# Nanobody substitutions against a Paenibacillus DnaA N-terminal domain-containing protein

The nanobody covers a mostly helical surface of this Paenibacillus DnaA N-terminal domain-containing protein, where aromatic and aliphatic side chains lie among polar and charged ones. All structures and binding outcomes here are computed, and none comes from an experiment.

Target sequence: MNLLERRLVSLMKQMSTEEQQDLCIQAGLMIYMKEGLKREEIKINISEDFKSKFERDVNKDEMLWMYALEEIKLYISPIEFETWFLTTKGKYNCDGTLIVLCRTSPQIVWLSRRHDSFIKLMVSTIIGDKVNIKYELLQ

Starting nanobody: EVQLQASGGGLVQAGGSLRLSCAASRSSFIRAIVGWYRQAPGKQRELVASITRLGRTNYPDSVKGRFAISRDNAENTVYLQMNSLKPEDTAVYYCNTPSAGEVDFWGQGTQVTVSS

Backbone model:
């Protein structure tokens, strides 16, 4: 492990678990976007101390929406997030479409009518490109 | 609620530069996602730059490479640096942070006029 890697591990040890997780998700998403949204698994290689926490079998299609949800909850009340966003899942297709999978039809209506422009702004900014969003029932 | 105020517009020659500023009355909301939009007479308002809390950005092709959005958390301010300005960039520029599930308020904006 080189000097920079040792310094990064030392700094991460001073961070909360939540801050460490956020850093790894952010780095993984940066790698994901650098590869042009190809359908490849993303692994974050960090020091041995953090390897097992951050070495995930991450389905690339699901990672974008997971990161978007972490950003969204910073902008809205906990009650609104828990009501409308918390139970959703997402699949990002190679054609630039994000499918937001909702548990109920009212959830589809609320997200598509009241939050669509906000979600679109958030997701397009995260990926640095246009995005089409569809809302579907999770079966 | 949160109201963002855009400033820094003016008259500039084609090829010139301007830097717009976006400030909030309440500091907690400027850390949100912020978008810069513009609206020319008779046209729909369009996004020209956006920035997340953590600094990720997006631009439409029409301004990519010429415009740069940034934020200064110490000043609680978001900036739009506009370079290589063209007459078609003439518009009123607005900054906004869309509220999930609430009506957006746009404020007055700041006029940018690019002369040939």

Numbering runs sequentially along each chain, without an antibody scheme. Initially, binder I33 in CDR1 lies against target F118, L121, M122 and T125. CDR2 covers target L74 and the stretch from S124 to D129, while CDR3 reaches target H115, F118 and L121. Each candidate is built from, and compared with, the best design so far, called the parent.

## G101->D

With G101->D in CDR3, predicted affinity is about the same. The glycine's backbone hydrogen bond to target H115 gives way to one with R114. The aspartate also forms a salt bridge with target R114 but sits near the negative E80, so attraction and repulsion may cancel. The parent stays.

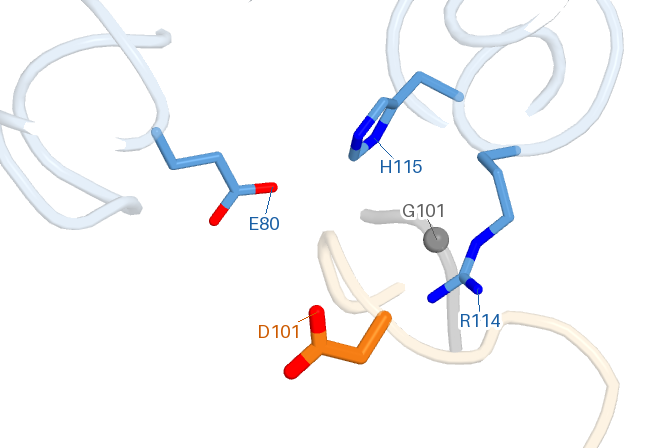
G101->D beside target E80, R114 and H115, with the old side chain gray, the new one orange and target residues blue. These views use one predicted model apiece and draw its polar contacts as dashes; only those that persist from model to model count as bonds in the text.

## I33->M and T57->P

Pairing I33->M in CDR1 with T57->P in CDR2 lowers predicted affinity, and the pair is dropped. In the parent, I33 fills a hydrophobic patch and its backbone bonds to target Y75, while T57 only grazes target T125 and G128. The candidate cannot be placed reliably. Either a more flexible methionine or a proline-constrained backbone could be responsible.

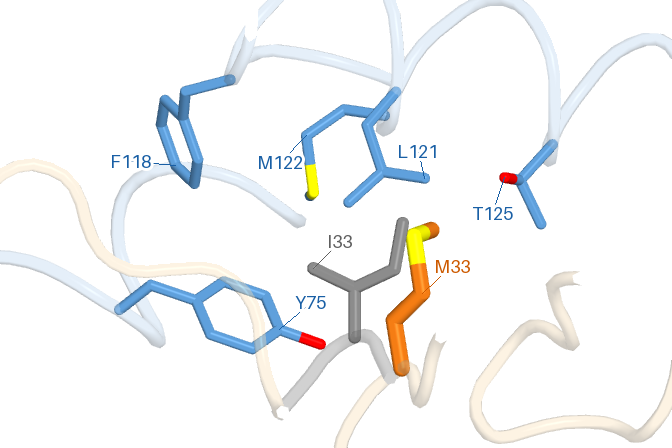
I33->M with target Y75, F118, L121, M122 and T125.

## A32->L, R53->I and N58->L

A32->L in CDR1, with R53->I and N58->L in CDR2, leaves predicted affinity essentially unchanged. Residue 32 still only brushes target Y75. I53 keeps the arginine's contact with target L74 and adds packing and a backbone hydrogen bond with Y75. L58 still covers target S124, T125 and G128, but loses the asparagine's bond to the D129 backbone. Gains and losses may balance, and nothing is carried forward.

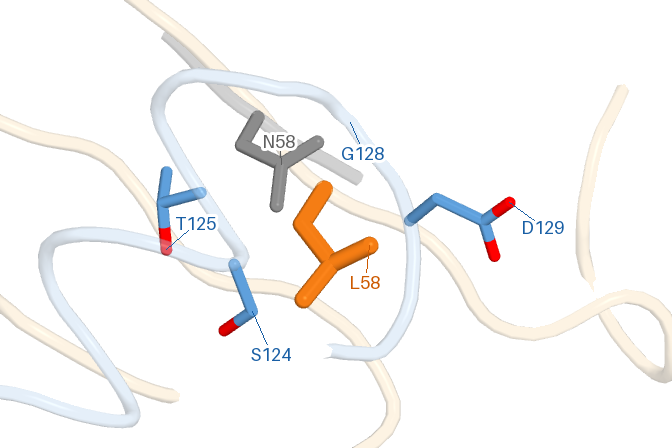
N58->L with target S124, T125, G128 and D129.

## R53->W, N58->I and A100->K

The calculation disfavors R53->W and N58->I in CDR2 combined with A100->K in CDR3. The original residues meet target L74, the S124 to D129 stretch, and H115 and F118, respectively. No dependable placement emerges, so crowding by tryptophan or lysine is only a guess. The parent is retained.

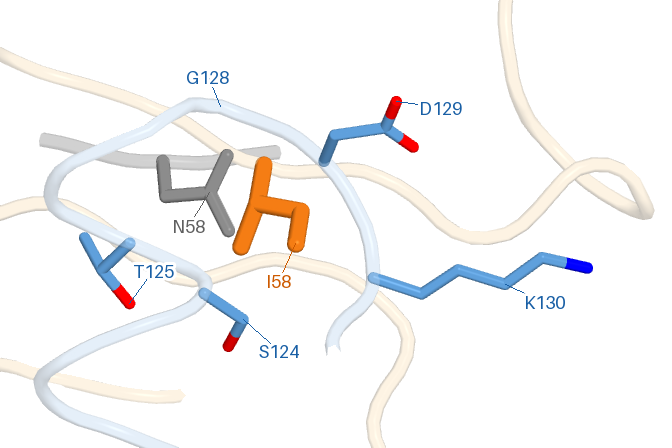
N58->I with target S124, T125, G128, D129 and K130.

## T52->W and G101->L

Predicted affinity holds roughly level with T52->W in CDR2 and G101->L in CDR3. The binder shifts: residue 52 leaves target T125 to lie against E71 and I126, hydrogen bonding to E71. L101 trades the backbone bond to target H115 for hydrophobic contact with L121. The larger side chains appear to be accommodated without net benefit, and neither is kept.

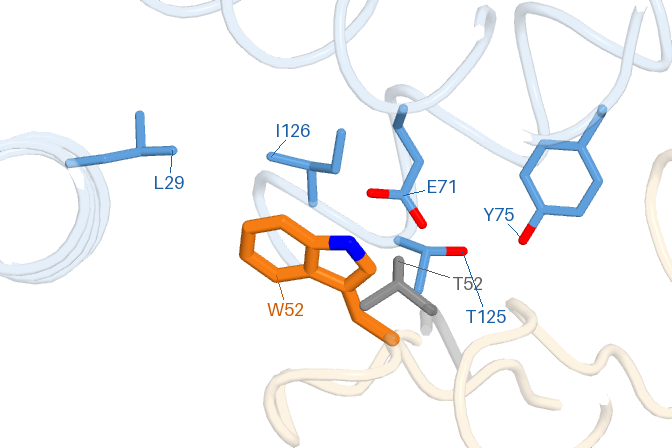
T52->W with target L29, E71, Y75, T125 and I126.

## I33->L, I51->A, L54->R and G101->H

Predicted affinity is higher with I33->L in CDR1, I51->A and L54->R in CDR2, and G101->H in CDR3. This becomes the parent.

L33 keeps target F118, L121 and M122 and rests against Y75, but gives up T125 and the backbone bond to Y75. Residue 51 remains peripheral. Whereas L54 hardly reached target E71, R54 forms a salt bridge with it. H101 hydrogen bonds to target E80, and its backbone bond moves from H115 to R114. Better pairing with the glutamates is a plausible explanation, though no substitution is isolated.

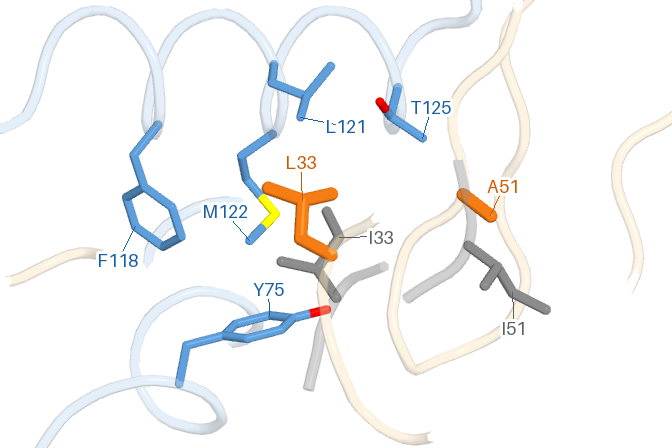
I33->L and I51->A with target Y75, F118, L121, M122 and T125.

## T52->Q

On its own, T52->Q in CDR2 is strongly disfavored by the calculation and is discarded. The threonine rests on target T125, whereas the glutamine variant has no trustworthy binding geometry. Size alone is an unlikely cause, since tryptophan was tolerated in another background. A flexible polar chain may simply fit this spot poorly.

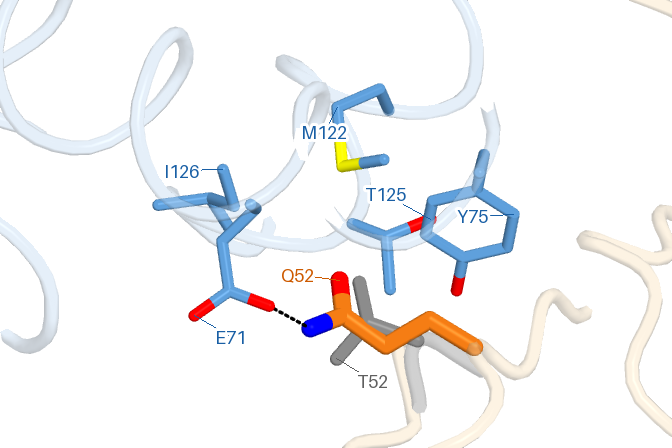
T52->Q with target E71, Y75, M122, T125 and I126.

## R56->Y and E102->S

R56->Y in CDR2 and E102->S in CDR3 raise predicted affinity, and both pass into the parent. Y56 preserves the arginine's contacts with target T125 and I126 and extends to E71, which binder T52 now also touches and hydrogen bonds to. Residue 102 has no persistent contact in either form. The ring's broad face may improve packing, but removing the glutamate's charge could also matter.

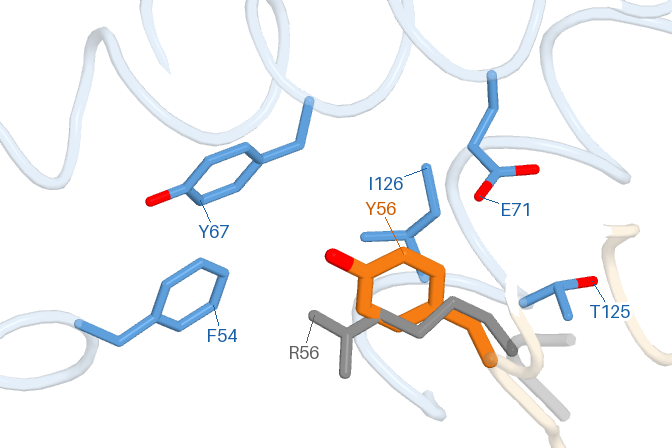
R56->Y, with the old binder laid onto the new pose, beside target F54, Y67, E71, T125 and I126.

## L33->Y, R53->V, N58->Q and H101->A

Predicted affinity is much lower for L33->Y in CDR1, R53->V and N58->Q in CDR2, and H101->A in CDR3. In the parent, L33 occupies the hydrophobic patch, R53 lies across target L74 and Y75, and N58 bonds to the target S124 backbone. H101 no longer holds a steady contact. Tyrosine might overfill the patch, but the candidate's placement is too uncertain to assign a cause. The set is dropped.

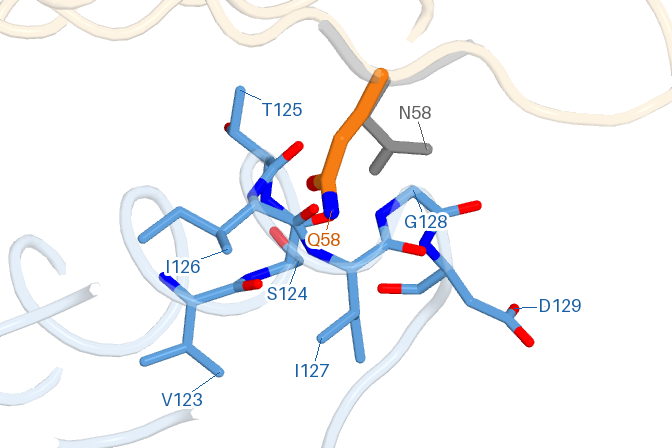
N58->Q, with the variant laid onto the earlier design's pose, beside target residues V123 through D129.

## L33->I with P98 and H101

Restoring isoleucine in CDR1 through L33->I is disfavored by the calculation. It still meets target F118, L121 and M122 but loses Y75, and binder R53 loses target L74. Branching closer to the backbone may loosen the fit along that helix in this pose. Leucine stays.

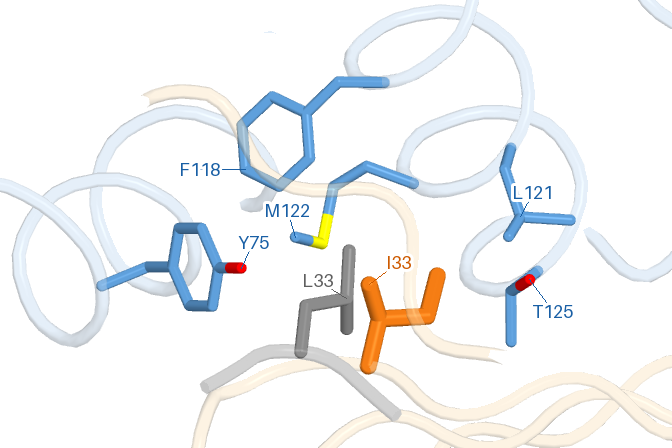
L33->I with target Y75, F118, L121, M122 and T125.

## S50->N

S50->N in CDR2 sharply lowers predicted affinity and is not kept. The serine sits against target T125 and hydrogen bonds to it, while the asparagine variant cannot be positioned with confidence. An amide can also form hydrogen bonds, but may be too large for this close approach.

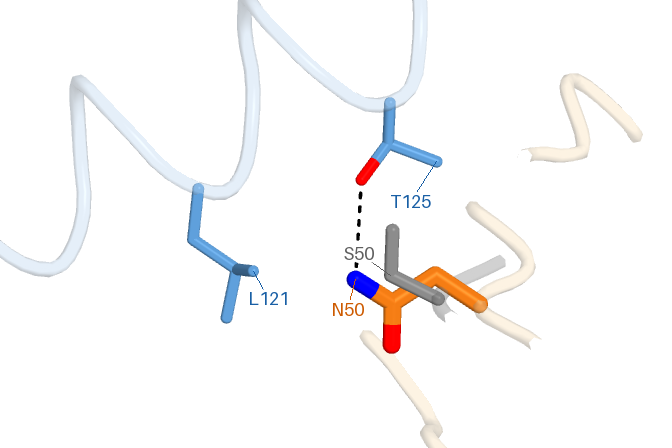
S50->N with target L121 and T125.

## A32->M, P98->I and H101->D

The calculation strongly favors A32->M in CDR1 with P98->I and H101->D in CDR3, making this the parent.

M32, like alanine, only skims target Y75. I98 keeps target S117 but gives up the proline's contacts with F118 and L121. D101 gains a salt bridge with target R114, although E80 is close. The binder shifts, bringing its R31 onto target Y75, its T52 onto target M122, and its S102 into a hydrogen bond with the target R114 backbone. Replacing proline may let CDR3 settle differently, but the gain belongs to the whole set.

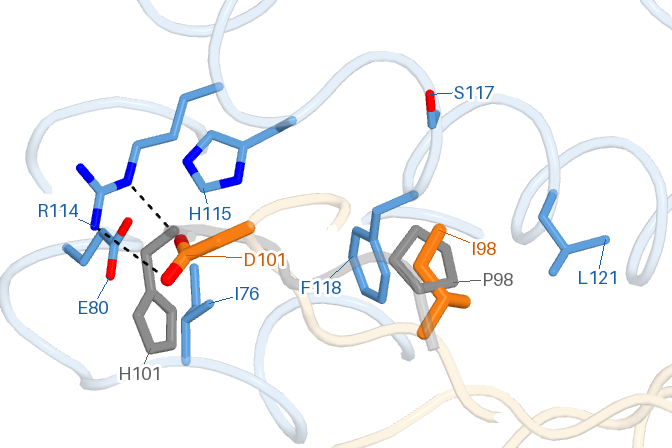
P98->I and H101->D with target I76, E80, R114, H115, S117, F118 and L121.

## L33->I with I98 and D101

In this background, L33->I in CDR1 gives higher predicted affinity and is carried forward. Both isomers touch target Y75, F118, L121 and M122, so the contacts do not explain the gain. Unlike in the earlier attempt, isoleucine retains Y75, suggesting that the preferred shape depends on the surrounding pose.

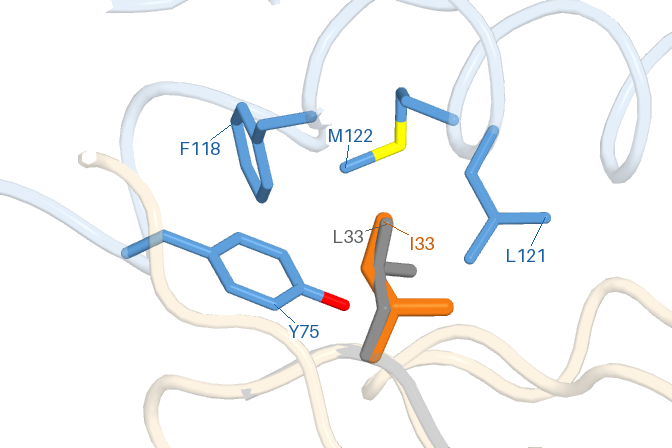
L33->I, with the old binder laid onto the new pose, beside target Y75, F118, L121 and M122.

## R54->D, N58->S, S99->Y and D101->E

R54->D and N58->S in CDR2, together with S99->Y and D101->E in CDR3, are heavily disfavored by the calculation. In the parent, R54 meets target E71 and L74, N58 covers T125 and G128, S99 is marginal near F118, and D101 pairs with R114. An aspartate facing target E71 could be repelled, but without a reliable placement this remains speculation. The parent stands.

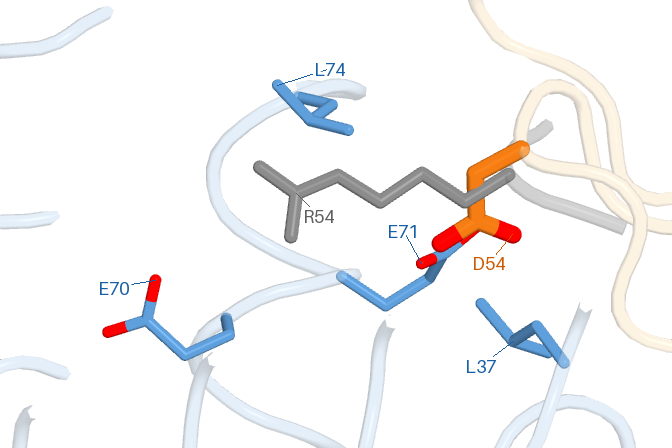
R54->D, with the variant laid onto the earlier design's pose, beside target L37, E70, E71 and L74.

## D101->S

D101->S in CDR3 makes little difference to predicted affinity. Serine still touches target R114, but both the salt bridge and the like-charge approach to E80 disappear. As with G101->D, the charge seems to bring little net benefit. Aspartate remains.

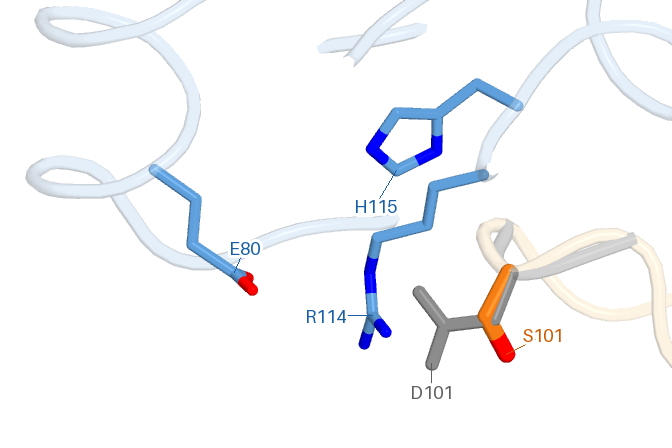
D101->S with target E80, R114 and H115.

## The resulting design

The best design comes from the second L33->I candidate. It has a confidently modelled interface and much higher predicted affinity than the start, carrying A32->M, I51->A, L54->R, R56->Y, P98->I, G101->D and E102->S.

Final nanobody: EVQLQASGGGLVQAGGSLRLSCAASRSSFIRMIVGWYRQAPGKQRELVASATRRGYTNYPDSVKGRFAISRDNAENTVYLQMNSLKPEDTAVYYCNTISADSVDFWGQGTQVTVSS

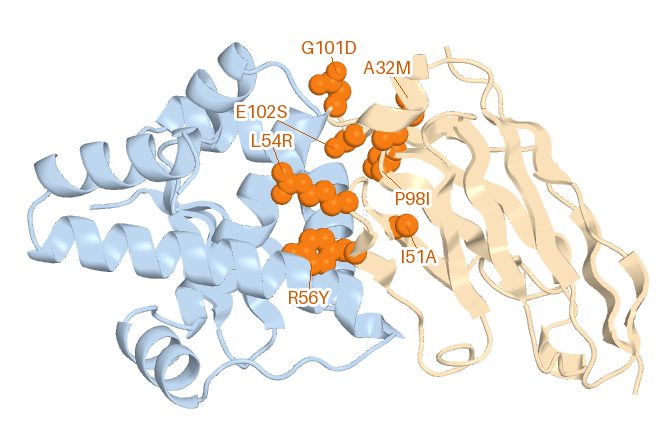
The whole final complex, with the target pale blue, the binder pale orange and side chains that differ from the start as orange spheres.

## What the predictions favor

The predictions favor a branched aliphatic residue at binder position 33, against target Y75, F118, L121 and M122. The choice between isoleucine and leucine depends on the rest of the design.

In CDR2, they favor small hydroxyl side chains at 50 and 52, beside target T125. The best design also places R53, R54 and Y56 along the target's E71, L74 and Y75 face, with N58 over T125 and G128. In CDR3, it uses I98, A100 and S102 along target R114 to F118, and position 101 accepts aspartate or serine. Support for these further choices comes mostly from combined substitutions.

The clearest things to avoid are asparagine at 50 and glutamine at 52. Methionine or tyrosine at 33, proline at 57 and aspartate at 54 appear only in disfavored combinations, so they warrant caution without being individually ruled out.